Biochemist: The starting design is a 66-residue minibinder against a hemerythrin HHE cation binding domain protein from Nitratidesulfovibrio.

Target: MAPITATHFIRDLKDDHQRLLDTLEEARRLGLGTAEGRRCLFTCKELLARHLRKEDTMLYPALRQAAGKGDLGNVADSFASEMQSISGSLLEFFARYDASTGTADAGGLDFARELGRIIIALKMRIQREESRLYPAYEKARAV

Starting binder: MSVELLKRNDEGEAGFFVEARGRLYVAVMQEKDGKITGEVLNASSREEAEEIARLAEKEFRKHLRQ

Predicted starting complex, target first:
């Protein structure tokens, strides 16, 4: 089928990445002690879940199939494992600063620095994914 | 004002905190083929982003020697 479908899918994933990073930075700026910040948190969780589902059900299976038993499958598995680790760290961070616990400074310097570290790790990982993995997917789907 | 390296990889990328103007900025710098580029994730203008990126770049260059 046409390369347009593969290109559209990758564009959608990149848009997810940009939305996720923007929303995380807004949450970092606002803090979770505000209603607006808590809405950013909820949005981040929803974006992340939907994004990972697309990768897990569509991106990685296609890469593994195209690779057969070659190195591309191992590379895809490594990228997936790293993303799961970063996503887990992000969700654990949010659980610690959930407004329902009420005891942590969810808008102070420690909060901003801890979330910033996760954002940096995510941004750097996304840049590698978009530069190495996504082109491989588009090539594998081209006929 | 301070600039702190937080993370670096072997693909020429590095992440920084920049404390300036009463704010904590997040910057990701990259070196490729001798050219340095960067992105500042919480700047409110292009001019602000360029200023903060220059600060991060100065620190980044110190780490490129290693």

How does it sit?

Structural biologist: Its strands lie across the target's helices. Binder Phe17, Val26 and Val28 cover a patch around target Gly116, Ile120 and Met124, while binder glutamates pair with target Arg113, Lys123, Arg128 and Arg132. However believable, all the structures and binding effects here are computed, not measured.

Biochemist: What does binder Val26 to Leu do?

Structural biologist: Val26, on strand 3, rests against target Ile120. With leucine, predicted affinity is much higher, making this the running best. Leu26 also reaches target Arg28, Gly116 and Ile119, and binder Leu6 meets target Arg117. The longer side chain probably fills space that valine left empty.

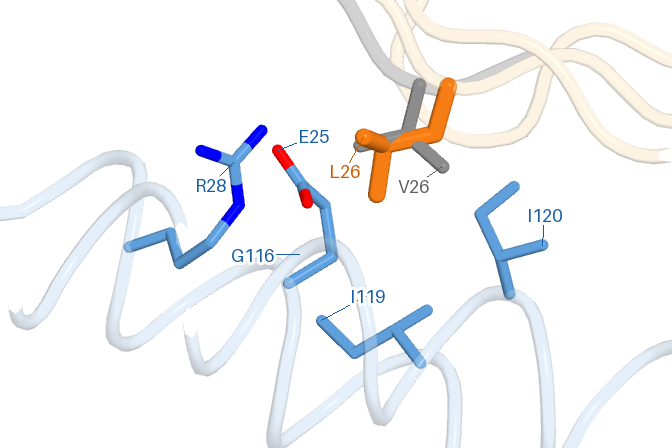
Val26 to Leu, with the old side chain gray, the new one orange, and target Glu25, Arg28, Gly116, Ile119 and Ile120 blue. The close-ups each come from a single predicted structure, whose polar contacts are dashed; the text follows the consensus of the predictions, so the two can differ.

Biochemist: And binder Phe17 to Tyr?

Structural biologist: Phe17, on strand 2, lies over target Arg113, Gly116 and Arg117. Tyrosine comes out far behind in the prediction. The binder shifts, with Tyr17 hydrogen-bonding to target Asp12 and touching Lys54 and Met58. Perhaps the original site cannot accommodate the hydroxyl.

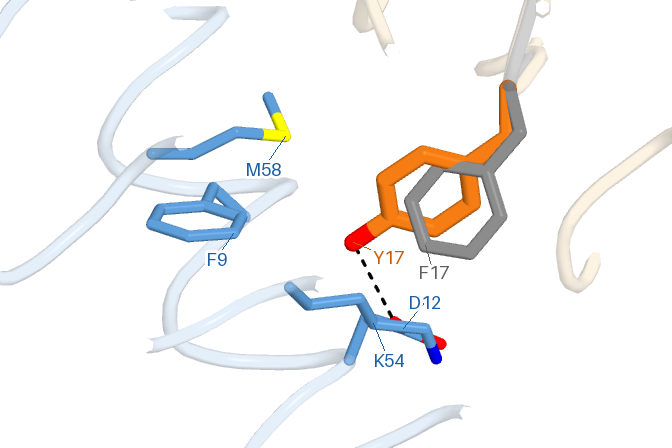
Phe17 to Tyr, overlaid, with target Phe9, Asp12, Lys54 and Met58.

Biochemist: What about Phe17 to Asp?

Structural biologist: Removing the ring from that same patch is expected to hurt greatly. Asp17 pairs with target Arg28 in a shifted pose, and binder links to target Gln127 and Arg113 break. A small, charged group presumably cannot replace a broad nonpolar face.

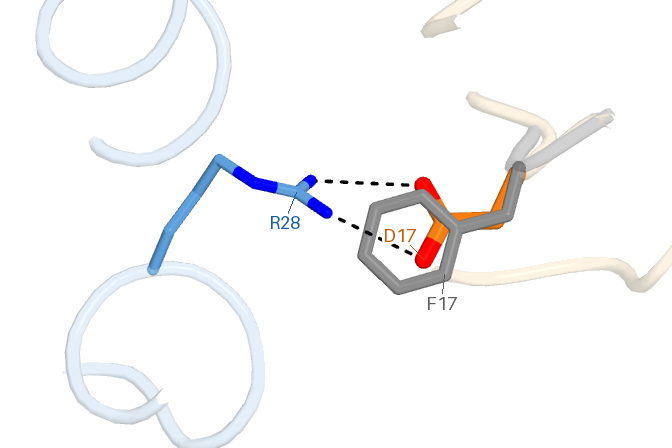
Phe17 to Asp, overlaid, with target Arg28.

Biochemist: How does binder Leu41 to Phe fare?

Structural biologist: This loop leucine leans on target Lys123. Predicted affinity is far lower with phenylalanine, and no reliable placement emerges. The ring may be too bulky there.

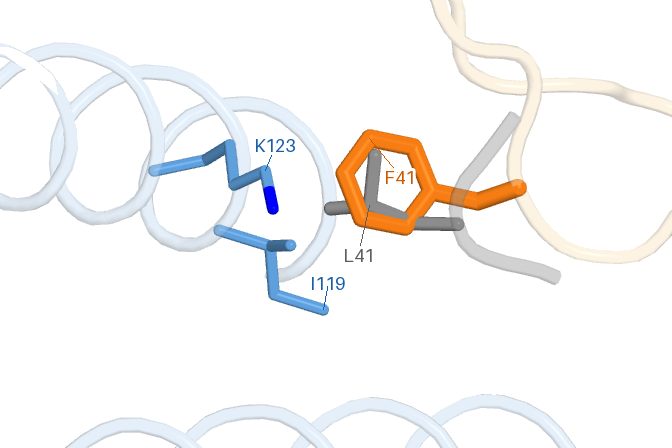
Leu41 to Phe, with target Ile119 and Lys123.

Biochemist: And binder Leu24 to Phe?

Structural biologist: Leu24, on strand 3, touches target Arg113 and makes a backbone hydrogen bond to Arg28. The prediction is about level, so leucine stays. Phe24 keeps that bond and meets target Leu109 and Ala112, but binder Glu19 loses its salt bridge and Phe17 some original packing. Gains and losses may cancel.

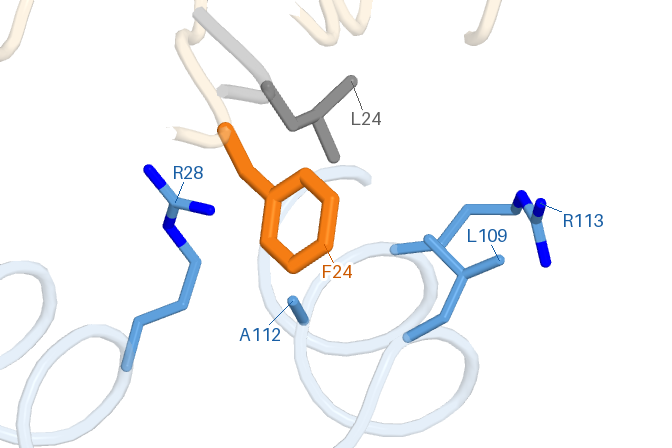
Leu24 to Phe, with target Arg28, Leu109, Ala112 and Arg113.

Biochemist: What happens with binder Phe16 to Tyr?

Structural biologist: Phe16, on strand 2, only grazes target Ile120. Predicted affinity is essentially unchanged, and the substitution is not kept. Tyrosine is equally peripheral, which probably explains the tolerance.

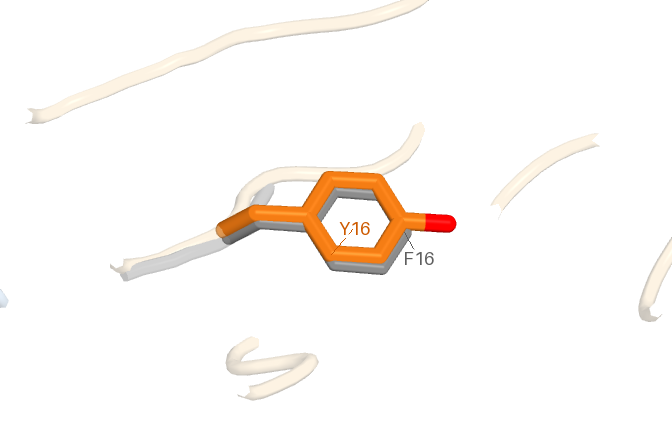
Phe16 to Tyr, with no target residue near enough to draw.

Biochemist: And binder Glu11 to Gly?

Structural biologist: From its loop, Glu11 lies against target Arg128 and forms a salt bridge with Arg132. Glycine is expected to reduce affinity sharply. It holds no lasting contact, and binder Leu24 loses its bond to target Arg28. Lost charge pairing and a looser loop could both contribute.

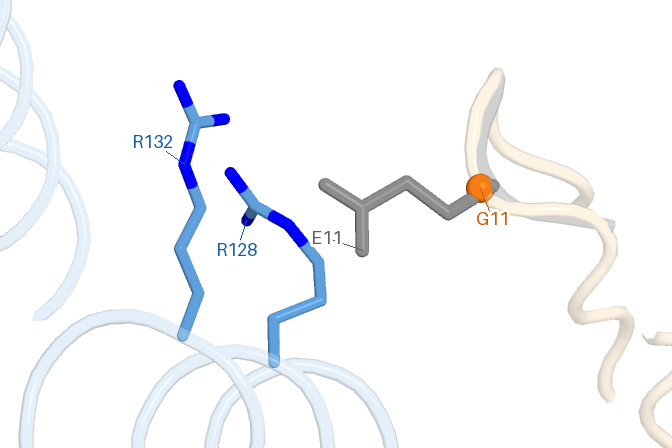
Glu11 to Gly, with target Arg128 and Arg132.

Biochemist: What does binder Phe17 to Leu give?

Structural biologist: It replaces the ring over target Arg113, Gly116 and Arg117, and comes out far behind in the prediction. The binder cannot be placed with confidence, suggesting that hydrophobicity without the flat ring is insufficient.

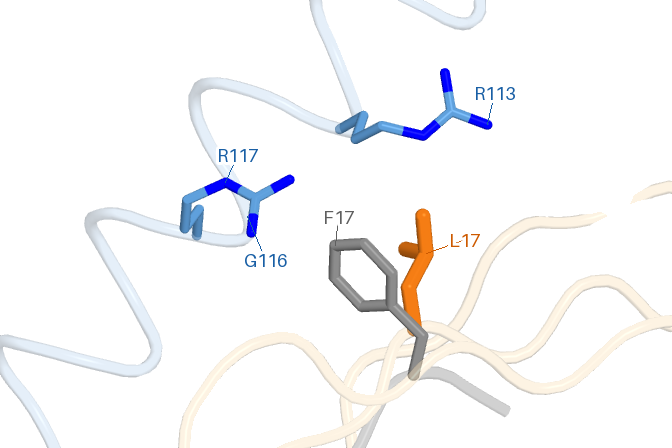
Phe17 to Leu, with target Arg113, Gly116 and Arg117.

Biochemist: How about binder Glu13 to Gln?

Structural biologist: Glu13, on strand 2, hydrogen-bonds to target Gln127. Glutamine is expected to help, and joins the running best. It keeps that bond, adds others to target Arg128 and the Met124 backbone, and nestles against both residues. Unlike a carboxylate, its amide can donate to a backbone carbonyl, a likely advantage here.

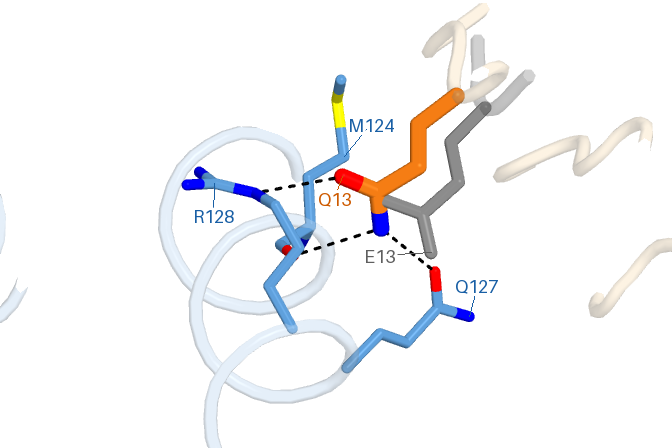
Glu13 to Gln, with target Met124, Gln127 and Arg128.

Biochemist: What if a round combines binder Phe17 to Leu, Leu26 to Val and Glu39 to Ile?

Structural biologist: Phe17 and Leu26 share target Gly116 and Ile120, while Glu39, on strand 4, pairs with target Lys123. Predicted affinity is much lower, with no dependable pose. Two of these choices already fared poorly alone, so the cost of losing Glu39 is unknown.

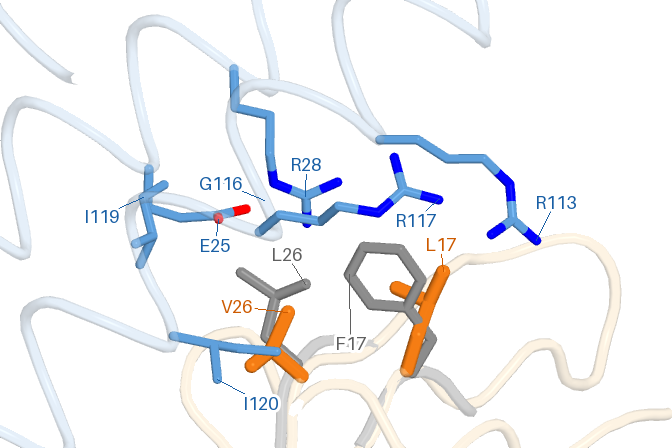
Leu26 to Val and Phe17 to Leu, overlaid, with target residues including Arg28, Arg113, Gly116 and Ile120.

Biochemist: And binder Glu11 to Asp, Phe17 to Leu and Ser44 to Lys?

Structural biologist: Glu11 engages target Arg128 and Arg132, Phe17 spans Arg113 to Ile120, and loop residue Ser44 has no stable partner. The combination is expected to hurt. Asp11 bridges to both its neighboring arginines and Lys44 stays free, but Leu17 retains only target Arg113. That lost packing is the likeliest cause, though this round cannot isolate it.

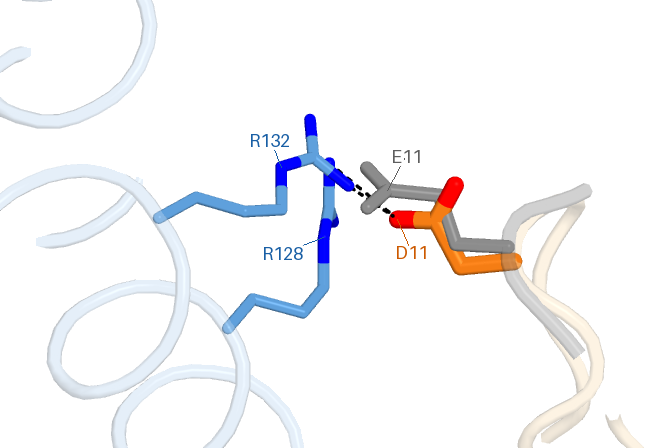
Glu11 to Asp, with target Arg128 and Arg132.

Biochemist: What about binder Lys35 to Val?

Structural biologist: Lys35, on strand 4, has no persistent target contact. Predicted affinity hardly moves, so lysine remains. Valine finds no partner either, consistent with a position outside the interface.

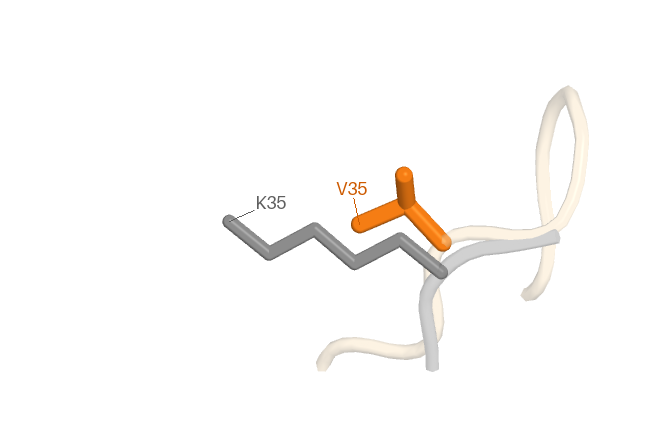
Lys35 to Val, with no target residue close enough to show.

Biochemist: And binder Gly15 to Ala?

Structural biologist: Gly15, on strand 2, skims target Ile120 and Met124. Alanine is expected to reduce affinity greatly. The binder adopts a different pose, with Ala15 just brushing target Leu109. Possibly the original fit leaves no room for even a methyl group.

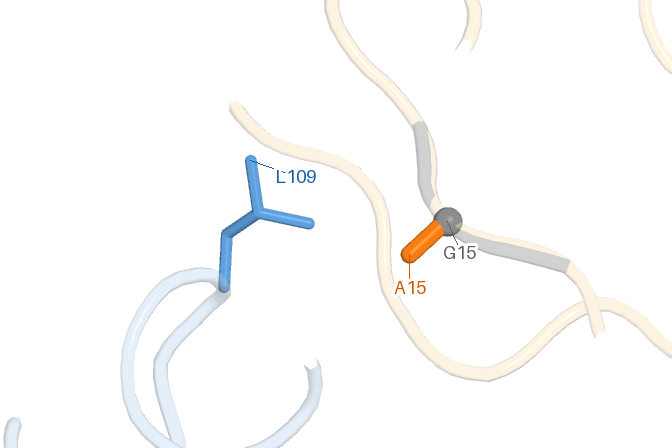
Gly15 to Ala, overlaid, with target Leu109.

Biochemist: How do binder Leu6 to Val, Ala27 to Val and Lys32 to Glu fare together?

Structural biologist: Leu6, on strand 1, lightly touches target Arg117 and Ile120. On strand 3, Ala27 grazes Ile120 and Lys32 has no regular partner. This set is expected to enhance affinity and becomes the running best. Val6 settles against Arg117 and Ile120, the other two gain no contacts, and binder Glu19 loses its bridge to target Arg113. Closer packing or valine's preference for strands may contribute, but no single substitution can take the credit.

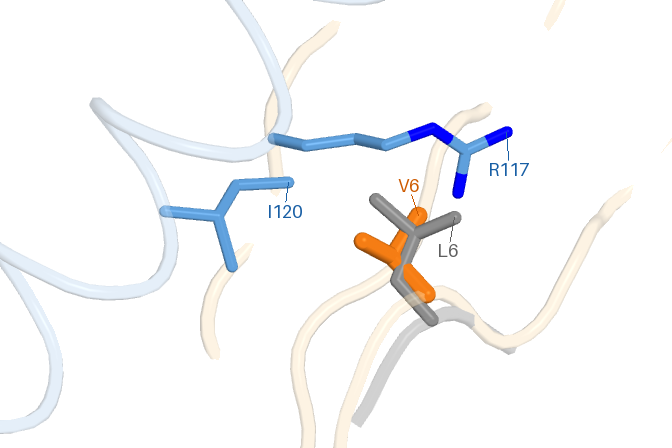
Leu6 to Val, with target Arg117 and Ile120.

Biochemist: And binder Val6 to Leu, Phe17 to Leu and Leu24 to Ile?

Structural biologist: Val6 and Phe17 share target Arg117 and Ile120, and Leu24 touches Arg113. The variant comes out behind in the prediction. Leu6 keeps its position's contacts, Ile24 meets target Leu109 and makes a backbone bond to Arg28, and binder Glu19 regains its bridge. Leu17, however, reaches only target Arg113, which plausibly outweighs those gains.

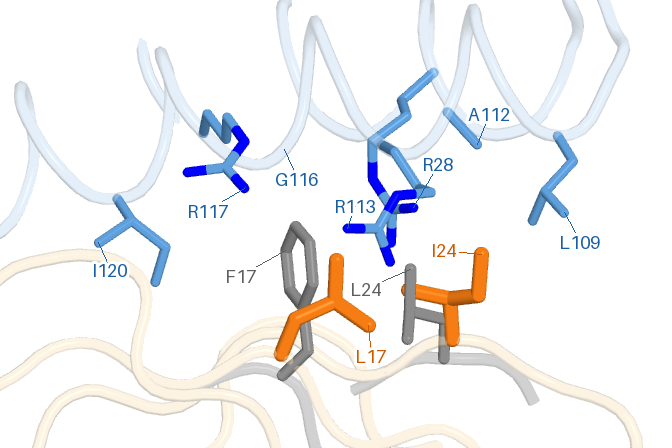
Phe17 to Leu and Leu24 to Ile, with target residues including Arg28, Leu109, Arg113 and Ile120.

Biochemist: What does binder Val6 to Asp do?

Structural biologist: Val6 sits against target Arg117 and Ile120. With aspartate, predicted affinity is far lower, and the binder's placement is uncertain. Burying a charge beside isoleucine probably costs more than the nearby arginine could repay.

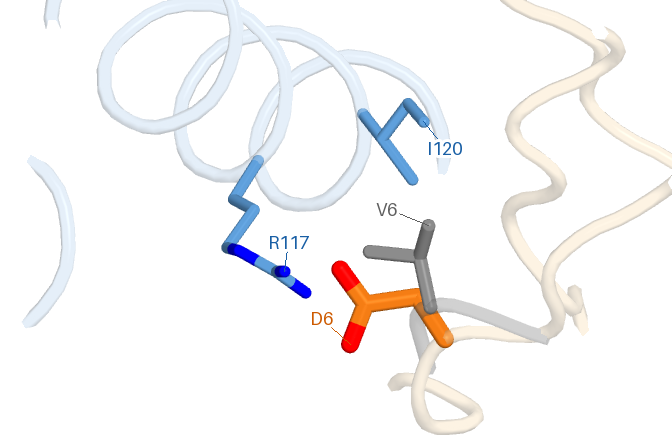
Val6 to Asp, overlaid, with target Arg117 and Ile120.

Biochemist: Which design leads overall?

Structural biologist: The one carrying Val26 to Leu, Glu13 to Gln, Leu6 to Val, Ala27 to Val and Lys32 to Glu. It comes out far ahead of the start in the prediction, with a confidently modelled interface.

Its sequence: MSVELVKRNDEGQAGFFVEARGRLYLVVMQEEDGKITGEVLNASSREEAEEIARLAEKEFRKHLRQ

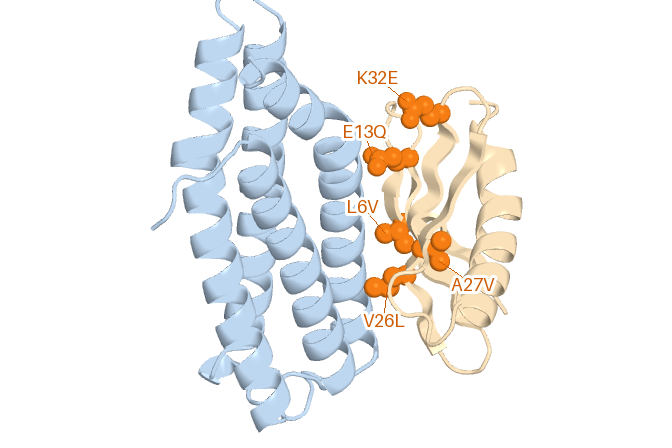
The whole final complex, with the target pale blue, the binder pale orange, and side chains that differ from the start as orange spheres.

Biochemist: So what does this target want from a binder?

Structural biologist: The predictions favor closely fitted nonpolar side chains over target Gly116, Ile119 and Ile120 and the neighboring arginines. On the binder, that means phenylalanine at 17, leucine at 26 and a hydrophobic residue such as valine at 6. Around that core they favor polar partners: glutamine at 13 for target Gln127, Arg128 and the Met124 backbone, and an acidic residue at 11 for Arg132. Binder Glu4 and Glu39 also form salt bridges, though neither is tested alone.

The predictions disfavor tyrosine, aspartate or leucine at binder position 17, added bulk at Gly15 or Leu41, and glycine at 11. Although this site is rich in arginine, they favor keeping acidic side chains at its rim and away from packing positions 6 and 17.